Single substitutions in a nanobody directed at an LpdD-like chaperone-like domain

The target was an LpdD-like chaperone-like domain-containing protein from a Schekmanbacteria bacterium, possibly one domain of it: MKISSGKGRTKVTIEARILGNDLLISLYGGTKPHIGAVALSVTRRSLKNRKKKSASTSILTLTGHKDDLIAKSVAEKVSTELGRNVVVAAGVHIEKAKDEEILKIIEESEKCADKIIRRFTSMK

The starting binder was a 117-residue nanobody (VHH): QVQLQESGGGLVQAGGSLRLSCAASGSTSGITQMGWYRQAPGKQRELVAVIPYGILLYADSVKGRFTISRDNAKNTVYLQMDSLRPEDTAVYYCNARVRGRFTQSYWGQGTQVTVSS

Backbone model:
């Protein structure tokens, strides 16, 4: 499953592969896509409040503060909303990025996560 | 459901300063980004400064003159605008993005900033 959001230098692509009940996700974009961070989110429910979904996230950072933020936020959101364990490998590199471009990448990554959630919640 | 209330706009001479405030109320626990955009007459709304997930980002046109900050306890974002120029004249809009099942974006009604030469 491959979904994109945005255009030009700030286009972000998300690919999701189903591994049994779990998801393996790559999120990439910019002028030189790469792997800057990997996040693993493990879904859980509180023993005290069984109605509350949450996720515990571990992060491996290779480059840049932005990629670990993106990997973490996408992995936590998708795992929490779908109740599945999720791995996200994220890397978005824009040479000489302006702050506006960094913001756009963050926002387009959130949109990609939303689209994945919609796709999986509409599947029957 | 997030409501945003801007304040602090007004008329100021070039070179002067203003401080904008935006208070968020309602279901604020999921706010991941707060910040400011502006729109001058006949132009598209443009970024001024935002704090997505605590990262401070500025448009190039305001770097070194404007400072964004946030008081998380009050769910309030501030924009200190120094060395104001006539081209900074615009309606300034507060924005918040809220994490939920799907990310939602909320806007204030705007506050006018007018910089006279």
């Amino acid at each position: 499953m491959k979904i994109s959001s945005g255009k030009g230098r700030t286009k972000v692509t998300i690919e999701a592969r189903i591994l049994g009940n779990d998801l393996l996700i790559s999120l990439y974009g910019g002028t030189k896509p790469h792997i800057g961070a990997v996040a693993l989110s493990v879904t859980r429910r509180s023993l005290k409040n069984r109605k509350k979904k949450s996720a515990s996230t571990s992060i491996l950072t290779l480059t840049g503060h932005k990629d670990d933020l993106i990997a973490k936020s996408v992995a936590e959101k998708v795992s929490t909303e779908l109740g599945r364990n999720v791995v996200v490998a994220a890397g978005v590199h824009i040479e000489k990025a302006k702050d506006e471009e960094i913001l756009k990448i963050i926002e387009e990554s959130e949109k990609c996560a939303d689209k994945i959630i919609r796709r999986f919640t509409s599947m029957k | 459901q997030v409501q945003l209330q801007e304040s602090g706009g007004g008329l100021v001479q070039a070179g002067g300063s203003l401080r904008l405030s935006c208070a968020a109320s309602g279901s604020t626990s999921g706010i991941t980004q707060m910040g400011w955009y502006r729109q001058a007459p006949g132009k598209q709304r443009e970024l001024v400064a935002v704090i997505p997930y605590g990262i401070l980002l500025y448009a190039d046109s305001v770097k070194g003159r404007f400072t964004i900050s946030r008081d998380n306890a009050k769910n309030t974002v501030y924009l200190q605008m120094d060395s104001l120029r006539p081209e900074d004249t615009a309606v300034y809009y507060c924005n918040a993005r809220v994490r939920g099942r799907f990310t939602q974006s909320y806007w204030g009604q705007g506050t006018q900033v007018t910089v006279s030469s």

The site was largely helical. The nanobody's CDR2 lay against the target's nonpolar Leu69, Ile102, Leu103 and Ile106, while CDR3 reached the target's Lys77, Glu110 and Asp114. Residues are numbered sequentially along each chain, not by an antibody scheme. All structures and binding effects described here were computed, not measured. Each variant carried one nanobody substitution and was compared with the reference, the best design up to that point.

1. The substitution p.Leu57Asn replaced a CDR2 leucine that packed against the target's Asp99, Ile102 and Leu103. It was predicted to be severely damaging. No reliable binding arrangement emerged, probably because asparagine, although similar in size, offers a polar amide to a mostly nonpolar patch.

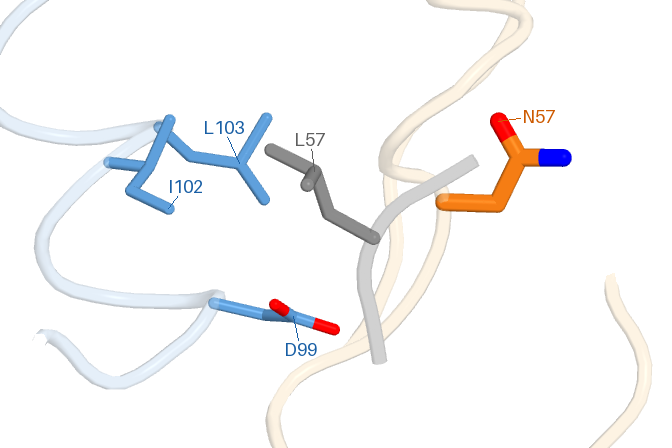
The site of p.Leu57Asn, with the old side chain in gray, the new in orange, and target Asp99, Ile102 and Leu103 in blue. Only one of the repeated predictions is pictured each time, with dashes for its possible hydrogen bonds; only those that persist from model to model count as bonds in the text.

2. In CDR3, p.Arg101Ser removed a long side chain resting on the target's Glu81 and Thr121. The change was predicted to be tolerated. Serine only grazed the target, and the binder's Tyr53 gained a hydrogen bond to target Ser73. The arginine's contacts apparently contributed little.

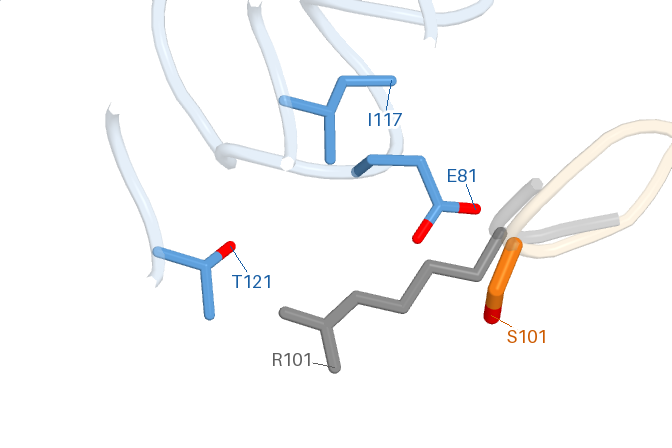
p.Arg101Ser, with target Glu81, Ile117 and Thr121.

3. Arg97 of CDR3 formed a salt bridge with the target's Glu110, and p.Arg97Tyr made it a neutral aromatic residue. This was predicted to impair binding greatly. Tyrosine packed against and hydrogen-bonded to target Glu107, but the salt bridge was gone. This acidic stretch seemed to need a positive partner.

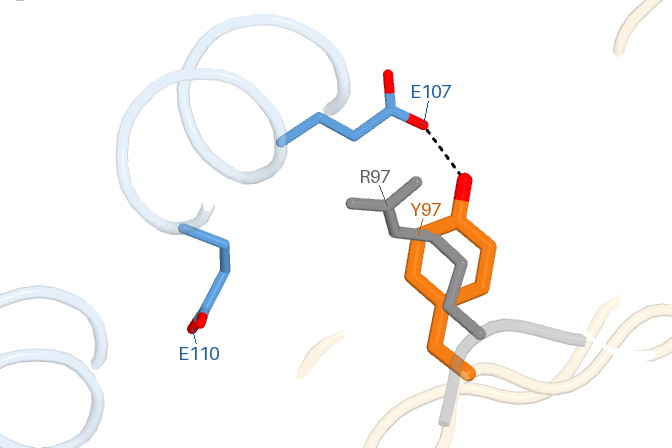
p.Arg97Tyr, with target Glu107 and Glu110.

4. The variant p.Pro52Met altered a CDR2 proline lying against the target's Ile106. The prediction was for impaired binding. Methionine kept that contact, but the neighboring Tyr53 lost its packing on target Ser73 and Ile106 and its hydrogen bond to Glu110. Proline's rigid ring may have held the loop so that the tyrosine could engage.

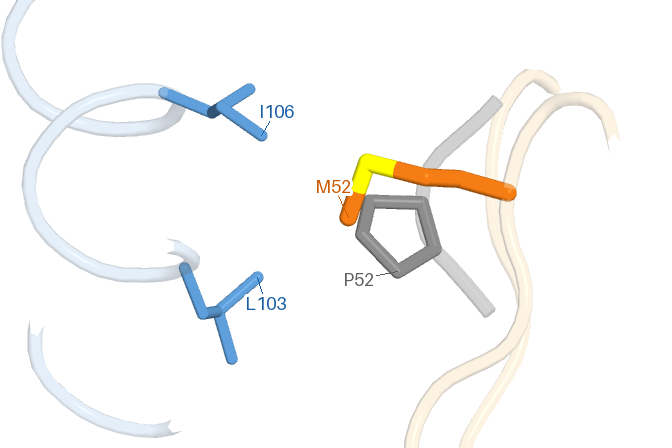
p.Pro52Met, with target Leu103 and Ile106.

5. With p.Ile55Leu, a CDR2 residue touching the target's Leu69 was exchanged for its isomer. The substitution was predicted to be advantageous, and this variant became the reference. Leucine touched the same target residue, so the contacts did not explain the gain. Branching farther from the backbone may have allowed a better fit.

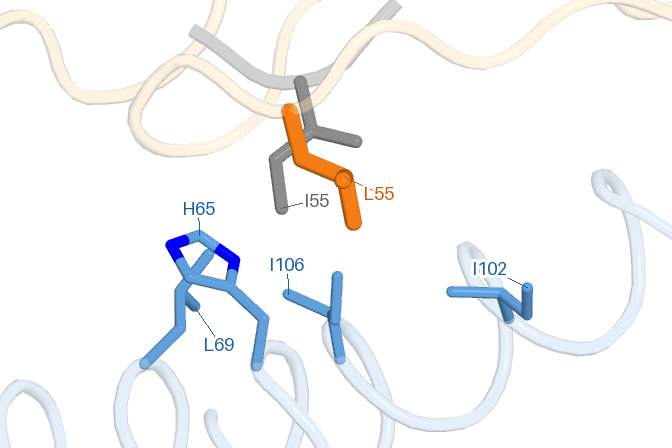
p.Ile55Leu, with target His65, Leu69, Ile102 and Ile106.

6. The substitution p.Leu57Asp put a carboxylate where leucine met the target's Asp99, Ile102 and Leu103. It was predicted to be highly damaging, and the complex could not be modelled with confidence. Lost nonpolar packing was the likely cause, perhaps compounded by repulsion from target Asp99.

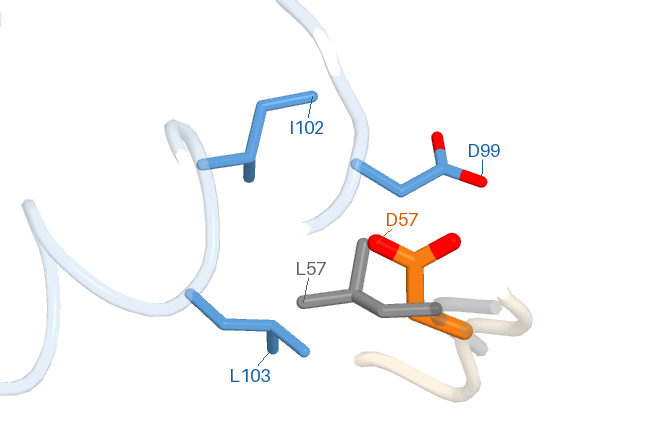
p.Leu57Asp, with target Asp99, Ile102 and Leu103.

7. Phe102 of CDR3, which lay on the target's Asp114 and Arg118, was enlarged by p.Phe102Trp. Predicted binding was essentially unchanged. Tryptophan packed on Asp114 but not Arg118. The binder's Thr103 gained a backbone hydrogen bond to target Asp114, while its Arg101 left target Glu81, so small gains and losses may have cancelled.

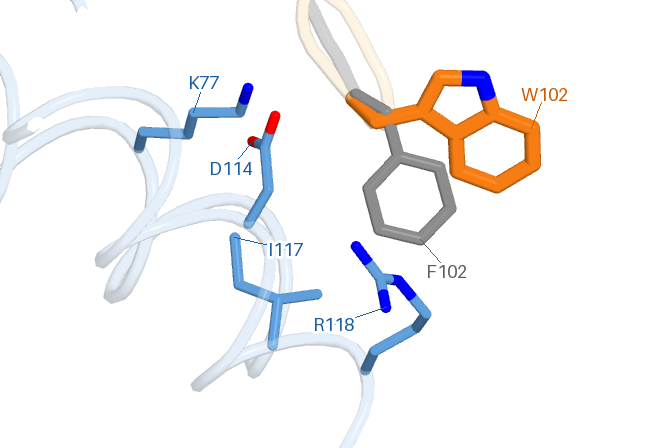
p.Phe102Trp, with target Lys77, Asp114, Ile117 and Arg118.

8. In the reference, CDR3's Arg101 touched the target's Glu81 and Thr121 and hydrogen-bonded to the latter; p.Arg101Lys changed its shape while keeping its charge. This was predicted to be tolerated. Lysine made only glancing contact, suggesting, as serine had, that this side chain was dispensable.

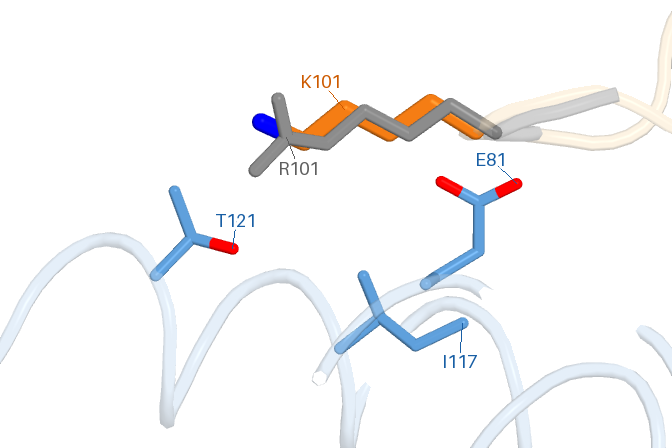
p.Arg101Lys, with target Glu81, Ile117 and Thr121.

9. The variant p.Gly100Phe added an aromatic ring to a CDR3 position that only brushed the target's Lys77 and Glu81. Its predicted effect was neutral. The new residue hydrogen-bonded to Lys77 through its backbone, but the ring found no appreciable packing, which probably explained why the added bulk brought nothing.

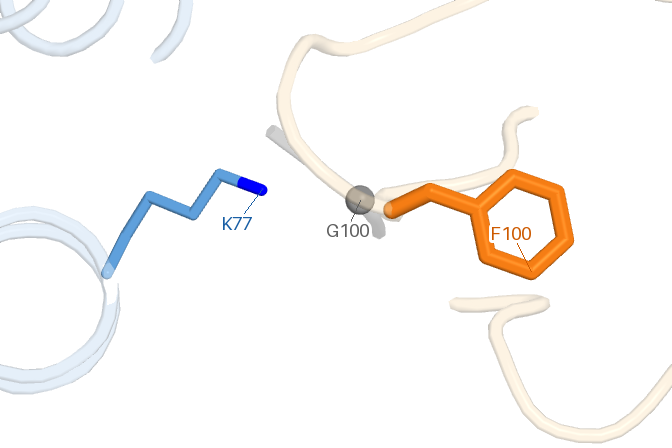
p.Gly100Phe, with target Lys77.

10. A small hydroxyl-bearing residue was introduced by p.Leu57Ser, at the CDR2 contact with the target's Asp99, Ile102 and Leu103. Binding was predicted to be severely impaired. The nanobody had no dependable placement, presumably because serine was too short and polar to cover this patch.

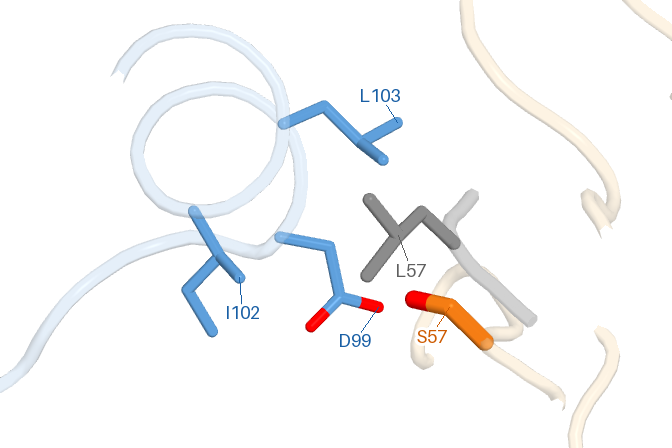
p.Leu57Ser, with target Asp99, Ile102 and Leu103.

11. Tyr53 of CDR2 packed on the target's Leu69, Ser73 and Ile106 and hydrogen-bonded to Glu110. Its replacement in p.Tyr53Lys was predicted to be very damaging. Lysine retained only the Leu69 contact and formed no salt bridge with Glu110. A flexible, charged chain was evidently a poor substitute for the broad ring.

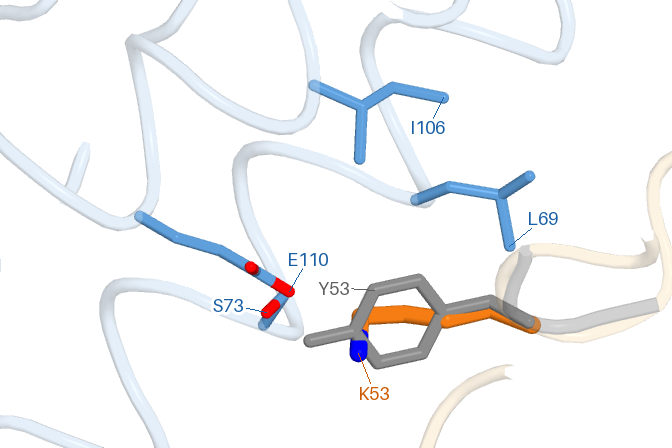
p.Tyr53Lys, with target Leu69, Ser73, Ile106 and Glu110.

12. The substitution p.Tyr53Thr kept a hydroxyl but removed the ring that lay across the target's Leu69, Ser73 and Ile106. It was predicted to impair binding sharply. Threonine scarcely reached Leu69, and its hydroxyl probably sat too near the backbone to take over the bond to target Glu110.

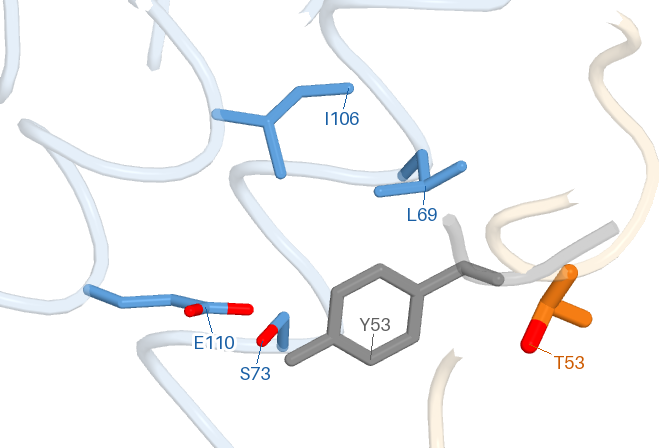
p.Tyr53Thr, with target Leu69, Ser73, Ile106 and Glu110.

13. Arg99 of CDR3 made only marginal contact with the target's Glu76, and p.Arg99Trp exchanged it for a large aromatic residue. This was predicted to improve binding, and the variant, which retained Leu55, became the reference. Tryptophan packed against target Ser73, Val74, Lys77, Glu110, Ala113 and Asp114, and hydrogen-bonded to Asp114. The binder's Gly100 gained a backbone hydrogen bond to Lys77, and its Thr103 switched hydrogen-bond partners from Lys77 to Asp114. The indole probably helped by covering underused helical surface while satisfying an acidic group.

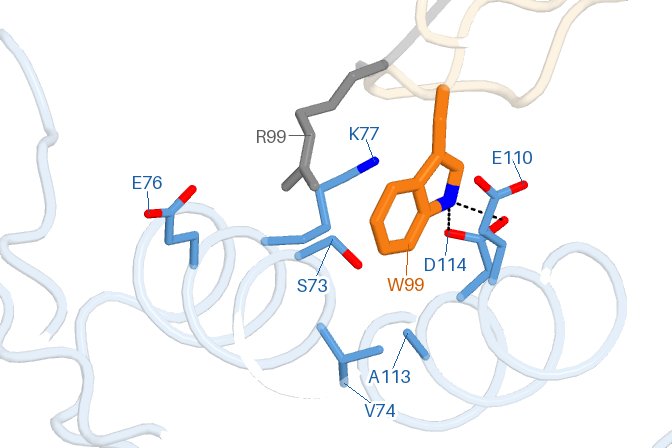
p.Arg99Trp, with target Ser73, Val74, Glu76, Lys77, Glu110, Ala113 and Asp114.

14. In CDR1, p.Gln33Arg lengthened and charged a residue that lightly touched the target's Leu103 and Glu107. The change was predicted to be advantageous and joined Leu55 and Trp99 in the new reference. Arginine packed on Leu103 and formed a salt bridge with Glu107. Its hydrocarbon stem and positive tip appeared to suit this boundary between nonpolar and acidic surface.

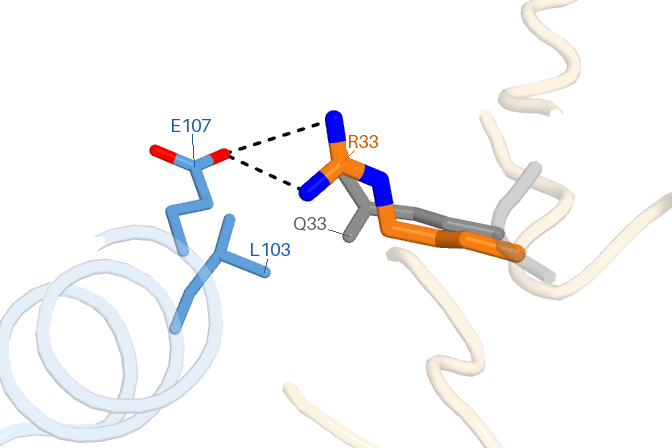
p.Gln33Arg, with target Leu103 and Glu107.

15. The binder's Gly100 now made a backbone hydrogen bond to the target's Lys77, and p.Gly100Glu gave it an acidic side chain. This was predicted to be tolerated. The backbone bond persisted, no salt bridge formed, and packing elsewhere showed both gains and losses. As with phenylalanine, the side chain seemed to matter little.

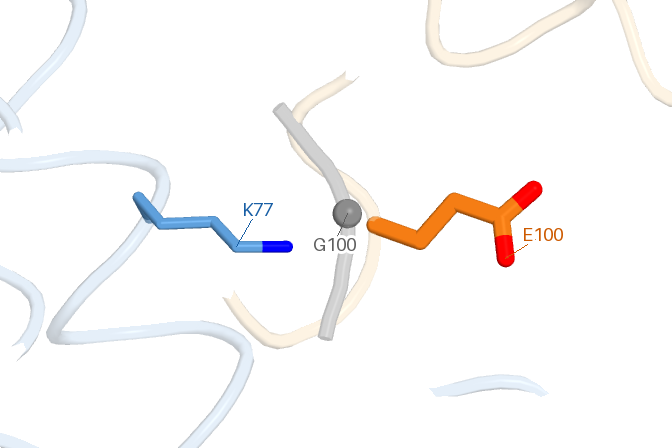
p.Gly100Glu, with target Lys77.

16. The variant p.Leu57Gly removed the side chain that rested on the target's Asp99, Ile102 and Leu103. It was predicted to be strongly damaging, and no credible complex was obtained. Because glycine added no polar group, the loss of leucine's packing was the simplest explanation common to the variants at this position.

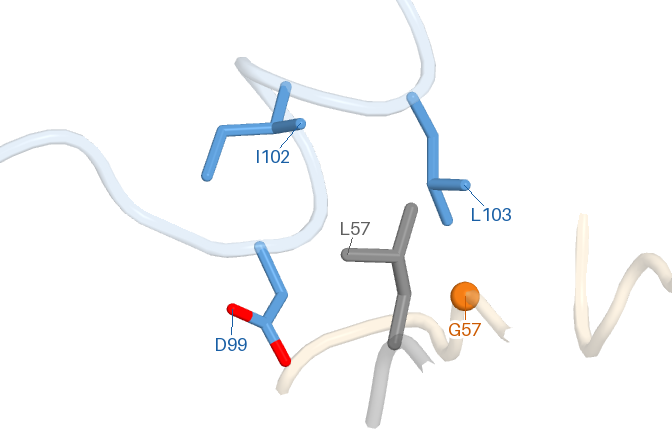
p.Leu57Gly, with target Asp99, Ile102 and Leu103.

17. With p.Tyr53Leu, an aliphatic residue replaced the tyrosine that contacted the target's Leu69, Ser73, Ile106 and Glu110. Binding was predicted to be impaired, though less drastically than with lysine or threonine. Leucine preserved the packing and also touched target Ile70, but could not hydrogen-bond to Glu110. Nonpolar bulk apparently supplied only part of tyrosine's contribution.

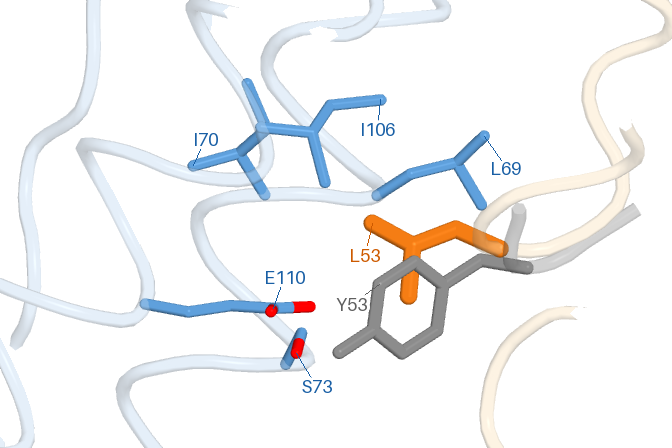
p.Tyr53Leu, with target Leu69, Ile70, Ser73, Ile106 and Glu110.

18. The substitution p.Tyr53Phe removed just the hydroxyl through which this CDR2 residue bonded to the target's Glu110. It was predicted to be damaging. The ring still packed on target Leu69, Ser73 and Ile106, which pointed to the missing hydrogen bond as the cause.

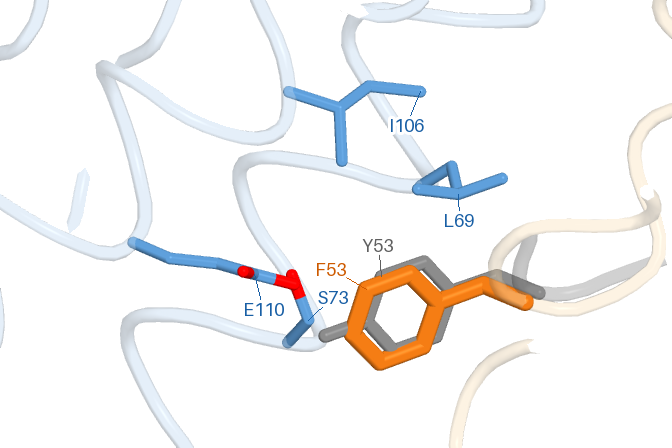
p.Tyr53Phe, with target Leu69, Ser73, Ile106 and Glu110.

The best design was variant 14, p.Gln33Arg/p.Ile55Leu/p.Arg99Trp. It had a confidently modelled interface and was predicted to bind far better than the starting nanobody.

Its sequence was: QVQLQESGGGLVQAGGSLRLSCAASGSTSGITRMGWYRQAPGKQRELVAVIPYGLLLYADSVKGRFTISRDNAKNTVYLQMDSLRPEDTAVYYCNARVWGRFTQSYWGQGTQVTVSS

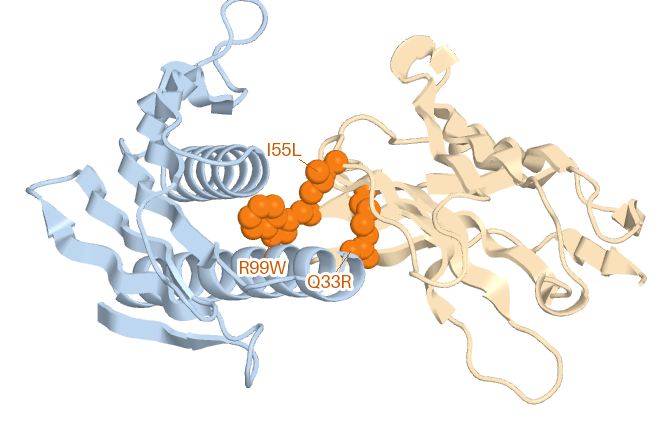
The final complex, with the target in pale blue, the binder in pale orange, and side chains that differ from the start as orange spheres.

Overall, the predictions favored nonpolar CDR2 side chains over the target's Leu69, Ile102, Leu103 and Ile106: leucine at binder positions 55 and 57, proline at 52, and at 53 a tyrosine supplying both packing and a hydrogen bond to target Glu110. They also favored arginines at binder positions 33 and 97, facing the target's Glu107 and Glu110, and tryptophan at 99, spanning the surface between target Val74 and Asp114. The framework's Leu47, Asp60 and Lys63 contacted the target too, but were not varied.

Binder positions 100 to 102 accepted the substitutions tried without predicted benefit. The changes to avoid, according to the predictions, were small or polar residues at 57, loss of the ring or hydroxyl at 53, and exchanges that gave up the proline at 52 or the positive charge at 97.